Designing a minibinder for a bacterial rhodanese domain

A protein surface that mixes greasy side chains with polar groups poses a double problem. A binder must cover the greasy parts, yet any polar group it buries loses its water and needs a new partner. Here a 68-residue minibinder faces that problem on a bacterial rhodanese domain-containing protein.

The target sequence is: MKNSIRALLSIAIAAVAVSACNQQSLVSPHPAITNISVADAYKLYNENLTNMSFIVLDVRKPDEFSGGHITGAVNLNYQDPLFQQNAAALDKSKVYLVYCKAGTRSAKASEAMANMGFKKIYNMTGGFDSWSASGYPSEK

The binder starts as: MTIQEKRAKRYFNNLVETKFKLNHLEIDILLQKKNPGSEEIKEKIEKTIKELEELEKIQIELIKELKQ

Backbone model:
């Protein structure tokens, strides 16, 4: 009976250690990525109009971009099979404000860019839907 | 604020917005690697940005003088 309890405790300790490693791996935010609200992104946008190292990156499909986007944004489609190759041509030392329609694609694009060595990424949660609903600067 | 000061600030803001858009256009051209002469276009955009920065400096000094 005591040997069975000690074996179960040893298995439980090993399982907890494995779970802690997995949780650390799954939960650790990438230090290059900051998630920001649309309101905070608009403040950041206005503060960086003179900053030539600040880039607004729209990771939606081209037809979504043509239908309306943040004024001055550049389009780099995350769902393009060549996304990583295309992103690799960008200057990784610059600051990127990354957005999509609602935040899901831009979160994934931000992680891919951070893993490629991009130094500072702002992921705009709520995406262009929230930006346009707020009446912030947009163009076609 | 005087009419002259308002005009100088508006001109400065327009220079800033133009430079912002040119900086992003340069990245659009970089991402479109298929265009022949893209390196020459990039070089000309960078020269234009430098000239806009010089105009910004002139406008900043004018705005300072108009605030006296």
């Amino acid at each position: 009976m005591k040997n069975s309890i000690r074996a179960l405790l040893s298995i439980a300790i090993a399982a907890v250690a494995v779970s802690a490693c997995n949780q650390q791996s799954l939960v650790s935010p990438h230090p290059a990525i900051t998630n920001i609200s649309v309101a905070d992104a608009y403040k950041l946008y206005n503060e960086n109009l003179t900053n030539m190292s600040f880039i607004v990156l729209d990771v939606r499909k081209p037809d979504e971009f043509s239908g309306g986007h943040i004024t001055g944004a550049v389009n780099l489609n995350y769902q393009d099979p060549l996304f990583q190759q295309n992103a690799a041509a960008l200057d990784k030392s610059k600051v990127y404000l990354v957005y999509c329609k609602a935040g899901t694609r831009s979160a994934k694009a931000s992680e891919a860019m951070a893993n490629m060595g991009f130094k500072k990424i702002y992921n705009m949660t709520g995406g262009f839907d929230s930006w346009s609903a707020s009446g912030y600067p947009s163009e076609k | 604020m005087t009419i002259q000061e308002k005009r100088a600030k508006r001109y400065f803001n327009n220079l800033v917005e133009t430079k912002f858009k040119l900086n992003h256009l340069e990245i659009d051209i970089l991402l479109q690697k298929k265009n022949p002469g893209s390196e020459e276009i990039k070089e000309k955009i960078e020269k234009t940005i430098k000239e806009l920065e010089e105009l910004e400096k002139i406008q900043i000094e004018l705005i300072k003088e108009l605030k006296q």

All structures are computed, and the effect of each substitution is inferred from the modelled interface, not measured. Each mutant is built on the current lead, the best design so far, and compared with it. Substitutions are always in the binder, and lie in its first helix unless stated otherwise. The starting design has no reliably predicted placement on the target.

What happens when two neighbouring leucines become aromatic, in p.Leu30Tyr + p.Leu31Phe? Predicted affinity decreases. Rings offer more surface than leucine but are harder to fit. Neither design docks convincingly, so no particular contact can be blamed.

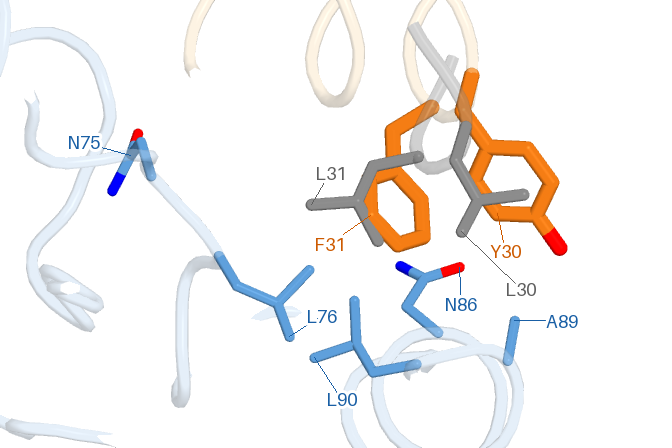
Binder p.Leu30Tyr + p.Leu31Phe near target Leu76, Asn86, Ala89 and Leu90, with old side chains gray, new ones orange and target residues blue. The close-ups each come from a single predicted structure, whose polar contacts are dashed; a bond that most other predictions lack is treated as absent in the text.

How does p.Phe20Leu + p.Asp28Glu fare? It comes out behind in the prediction. The pair removes a ring and lengthens an acid, but the placement stays uncertain and their effects cannot be separated.

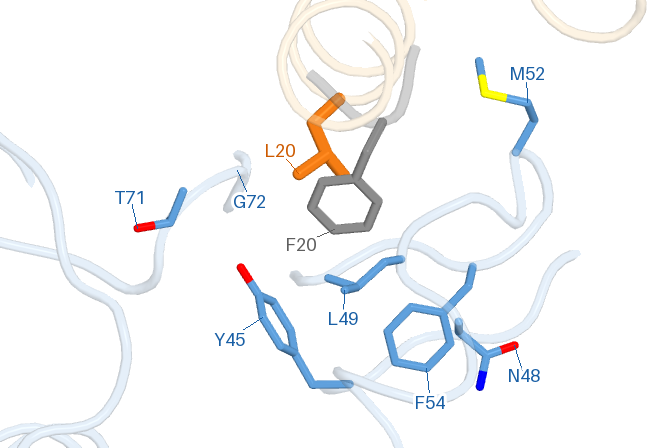
Binder p.Phe20Leu with target Tyr45, Leu49, Thr71 and Gly72.

Does reversing a charge, with p.Lys33Glu, matter? It is predicted to be neutral. With no dependable pose for either charge, this says little about the target's electrostatic preferences.

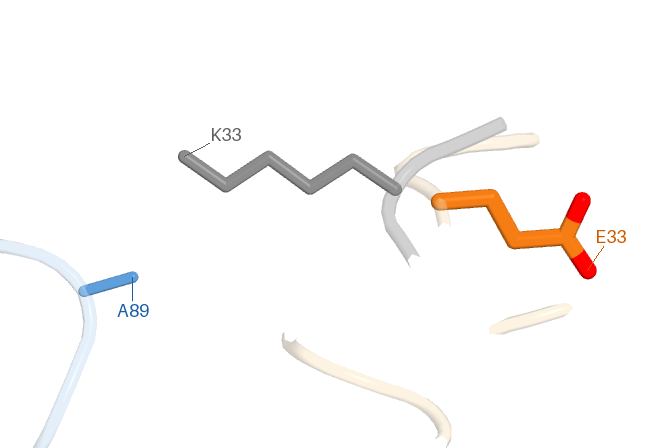
Binder p.Lys33Glu beside target Ala89.

What about p.Lys21Ile + p.Leu31Arg, which removes a positive charge at one position and adds one at another? This is expected to reduce affinity. The binder again finds no clear seat, leaving the cause open.

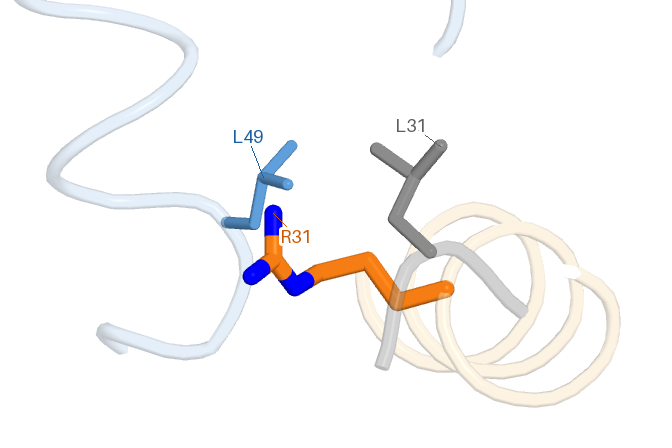
Binder p.Leu31Arg with target Leu49.

What does a flexible, nonpolar side chain do in p.His24Met? The substitution is predicted to be deleterious. Methionine gives up histidine's hydrogen-bonding ring, though the models are too uncertain to show a lost partner.

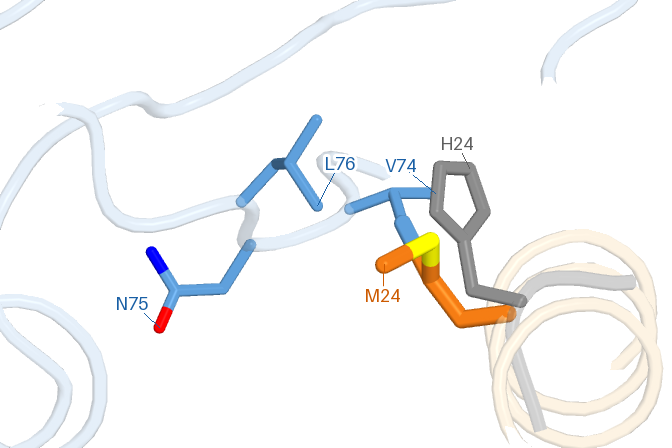
Binder p.His24Met near target Val74, Asn75 and Leu76.

How does the extra bulk of p.Ile27Trp + p.Leu31Met play out? Predicted affinity hardly moves. Both positions stay hydrophobic and the docking stays unresolved, so this is no evidence that tryptophan fits a formed interface.

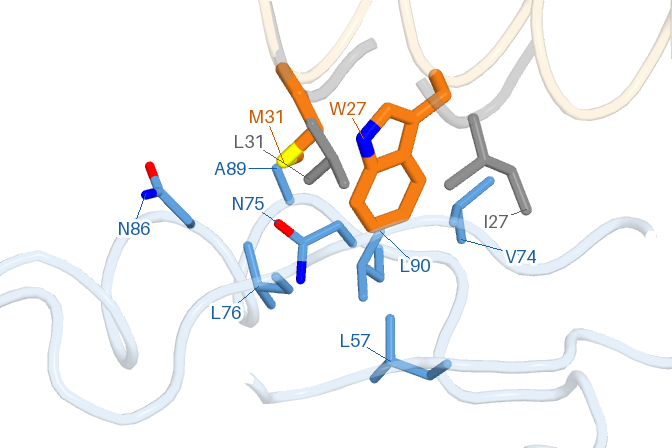
Binder p.Ile27Trp + p.Leu31Met with target Val74, Leu76, Asn86 and Leu90.

And a branched hydrocarbon in place of histidine, p.His24Leu? This mutant falls behind in the prediction. Both nonpolar replacements lose ground, hinting that histidine's polarity or shape is useful, but there is no trustworthy pose to confirm it.

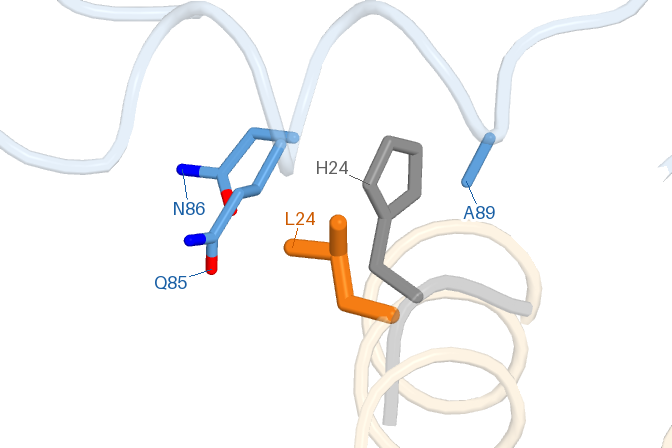
Binder p.His24Leu with target Gln85, Asn86 and Ala89.

What follows from replacing two lysines, in p.Lys19Trp + p.Lys21Thr? Affinity is expected to fall. Two long, charged chains give way to a large ring and a small alcohol, with no settled contacts to explain the result. The starting design remains the current lead.

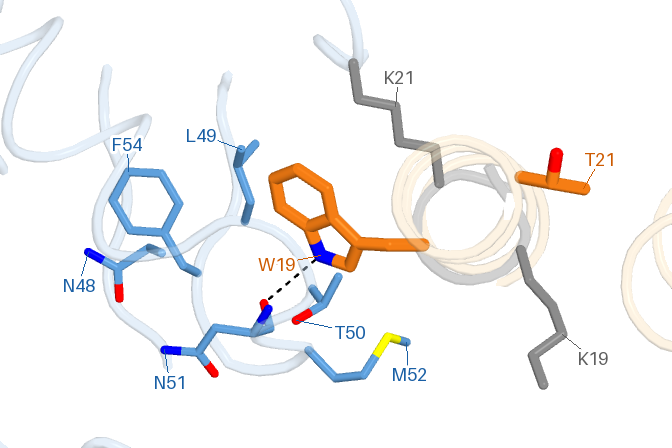
Binder p.Lys19Trp + p.Lys21Thr beside the target stretch from Asn48 to Phe54.

What comes of exchanging one hydrophobic side chain for another, in p.Leu22Met? Predicted affinity increases greatly. The binder now takes a well-defined position, with its Met22 resting against Met52 in a target loop. Methionine is longer than leucine and unbranched, so it may mould better to that flexible partner, although one contact hardly explains the whole gain. This mutant becomes the current lead.

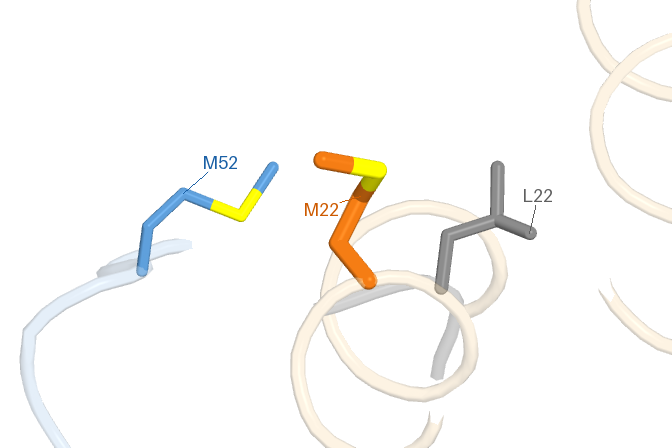
Binder p.Leu22Met against target Met52.

With that pose in hand, how does p.Phe20Tyr + p.His24Tyr compare? It is predicted to be strongly deleterious. In the current lead, Phe20 lies on the target's Thr71 and Gly72, while His24 touches target Val74 and hydrogen-bonds to the backbone of Ala73. The tyrosines keep that packing and form hydrogen bonds to target Tyr45 and Glu139, respectively, but the Ala73 bond disappears. Binder Lys19 also leaves target Leu49 and bonds to the Asn48 backbone, and binder Asn23 comes off target Ile55. The longer side chains may disturb the fit, though neither can be singled out. New hydrogen bonds do not guarantee a better design.

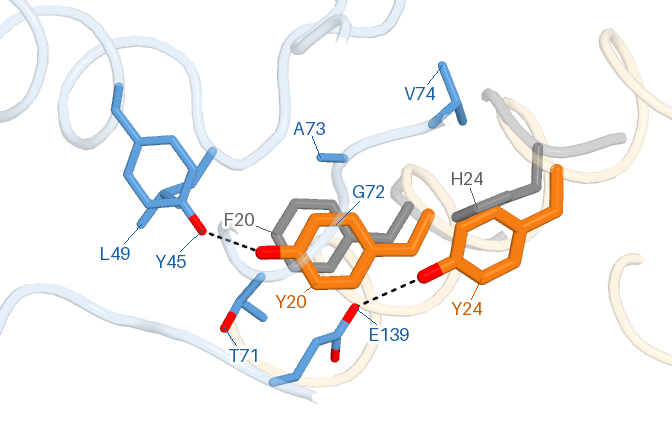
Binder p.Phe20Tyr + p.His24Tyr with target Tyr45, Thr71, Gly72, Ala73, Val74 and Glu139.

What if one side chain grows and another vanishes, in p.Val16Lys + p.Phe20Gly? Predicted affinity drops sharply. Val16 covers target Leu49, and its lysine replacement extends to Tyr45 and Thr71 as well, but Gly20 only grazes target Gly72 and Val74. The pose shifts, binder Phe12 leaves target Thr50, and binder Glu17 approaches the like-charged Glu139 of the target. Losing the ring's cover is a plausible cause, as is glycine's tendency to weaken helices, but the lysine may contribute too.

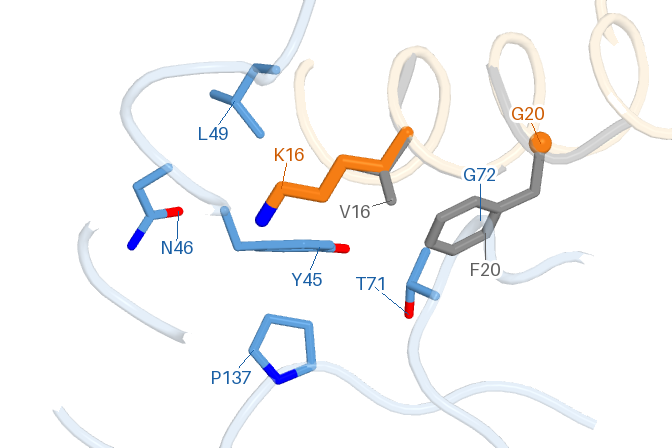
Binder p.Val16Lys + p.Phe20Gly with target Tyr45, Leu49, Thr71 and Gly72.

What is the effect of p.Phe12Met + p.Ile27Ser? The mutant comes out far behind in the prediction. In the current lead, Phe12 sits on target Leu49 and Thr50, and Ile27 on target Val74 and Leu90. The mutant docks differently, with Met12 on target Met52 and Ser27 just brushing Leu82. Giving up two well-separated hydrophobic anchors together probably unseats the helix.

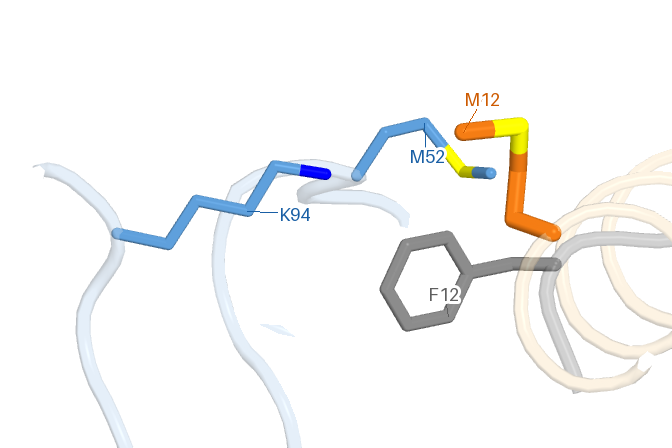
Binder p.Phe12Met with target Met52 and Lys94.

How about two longer side chains, in p.Val16Met + p.Leu30Lys? They are expected to reduce affinity. The binder again moves: position 16 trades target Leu49 for Leu90, while position 30 leaves target Ala89 and Leu90 and scarcely reaches Thr71 and Glu139. A charge may be unwelcome on that nonpolar patch, or methionine may fit poorly where valine sits.

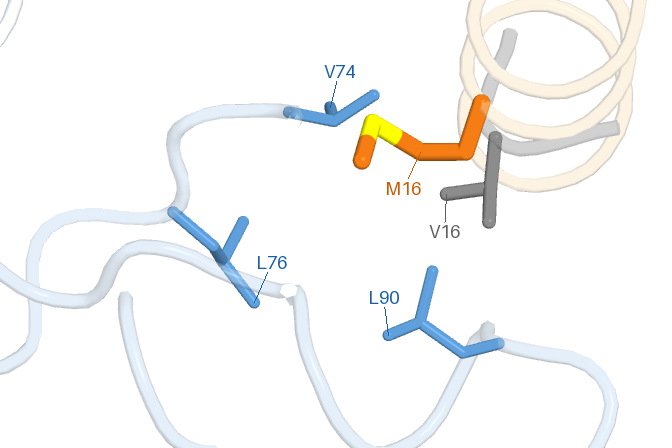
Binder p.Val16Met with target Val74, Leu76 and Leu90.

What does p.Leu30Gln + p.Lys34Ala do toward the end of the helix? It is expected to enhance affinity. Unlike leucine, Gln30 no longer covers target Ala89, but it stays against Leu90 and adds a hydrogen bond to the Asp91 backbone. Position 34 exchanges lysine's packing on Ala89 for a hydrogen bond from its own backbone to target Gln85, and binder Asn35 gains one to target Asn86. Glutamine seems suited to a boundary between greasy and polar surface, and the small alanine may let the helix end approach more closely. The credit belongs to the pair, and both are carried forward with Met22 in the current lead.

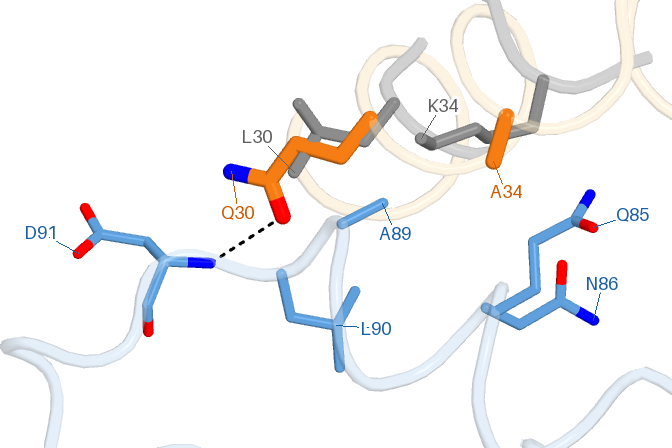
Binder p.Leu30Gln + p.Lys34Ala with target Gln85, Asn86, Ala89, Leu90 and Asp91.

Does lengthening an amide by one carbon, in p.Asn23Gln, make a difference? Predicted affinity is about the same. Asn23 bonds to the target's Met52 backbone and leans on Ile55. Glutamine keeps these and also reaches the Asn51 and Phe54 backbones. However, binder Lys19 switches from the Phe54 backbone to other backbone groups in the adjoining stretch, and binder Gln30 loses its bond to Asp91. Gains and losses may cancel, and Asn23 stays.

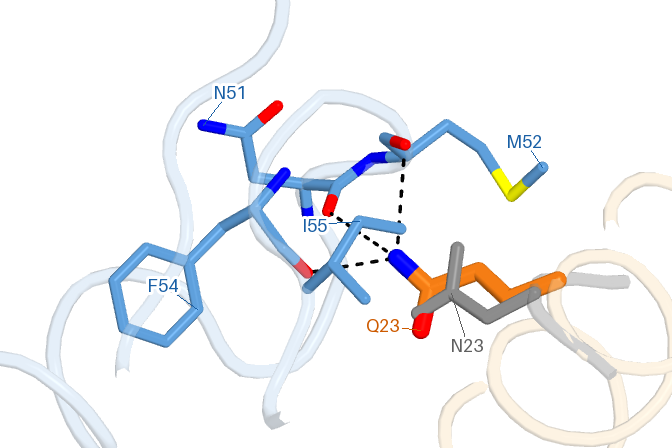
Binder p.Asn23Gln with target Asn51, Met52, Phe54 and Ile55.

And adding a hydroxyl to a ring, with p.Phe12Tyr? This is predicted to be neutral. Tyr12 keeps phenylalanine's contact with target Thr50 but not with Leu49, which binder Phe20 now touches. The leucine thus stays covered, perhaps explaining the tolerance. The current lead keeps Phe12.

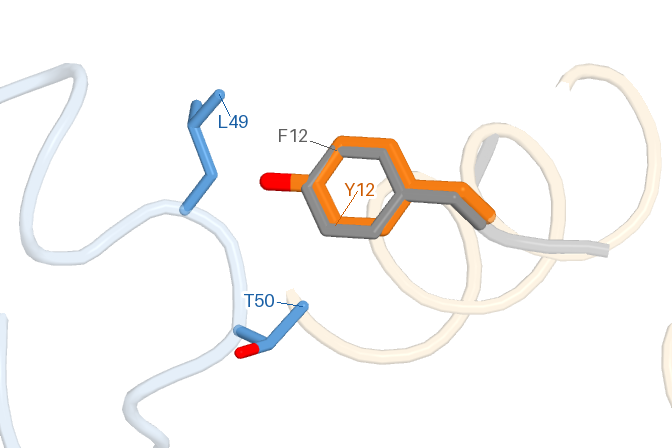
Binder p.Phe12Tyr with target Leu49 and Thr50.

What happens in the loop just past the helix, with p.Asn35Thr? A large loss of affinity is predicted. Asn35 hydrogen-bonds to target Asn86, whereas threonine makes no persistent contact. Its shorter, branched side chain may miss that partner or distort the turn out of the helix, since the lost bond alone seems too little to explain the drop.

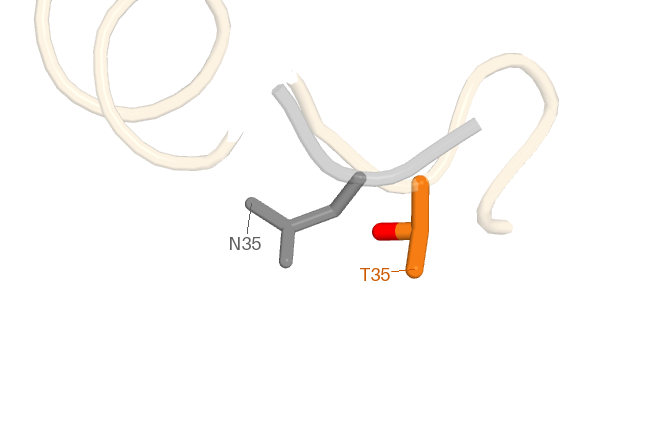
Binder p.Asn35Thr, with no target residue near enough to be drawn.

The best design overall is p.Leu22Met + p.Leu30Gln + p.Lys34Ala, which has a confidently modelled interface and comes out far ahead of the start in the prediction.

Its sequence is: MTIQEKRAKRYFNNLVETKFKMNHLEIDIQLQKANPGSEEIKEKIEKTIKELEELEKIQIELIKELKQ

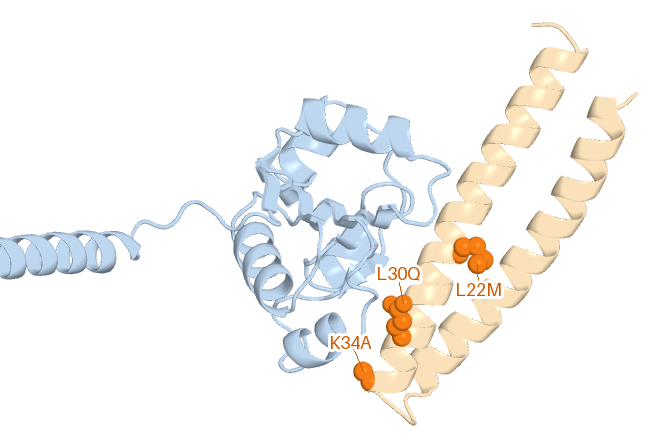
The final complex, with the target pale blue, the binder pale orange and side chains that differ from the start as orange spheres.

For this target, the predictions favor one helix that combines hydrophobic cover with hydrogen bonds to exposed backbone. The best-supported choices are methionine at binder position 22, against target Met52, and asparagine at 35, facing target Asn86. They also favor Gln30 together with Ala34, where the helix meets target Leu90, Asp91 and Gln85.

The modelled cover comes from a ring at binder position 12 (phenylalanine or tyrosine) and Val16 over the target's Leu49 and Thr50 loop, Phe20 over Thr71 and Gly72, Ile27 on Val74 and Leu90, and Leu31 on Leu76. Binder Lys19, an amide at 23 and His24 supply hydrogen bonds to the target backbone. Binder Glu26 forms a salt bridge with target Lys94, though it is never varied.

The predictions argue against threonine at 35 and against replacing His24 with methionine or leucine. With less certainty, because these come from paired substitutions, they discourage stripping the side chains at 20 or 27, enlarging Val16, placing lysine at 30 or putting tyrosines at both 20 and 24.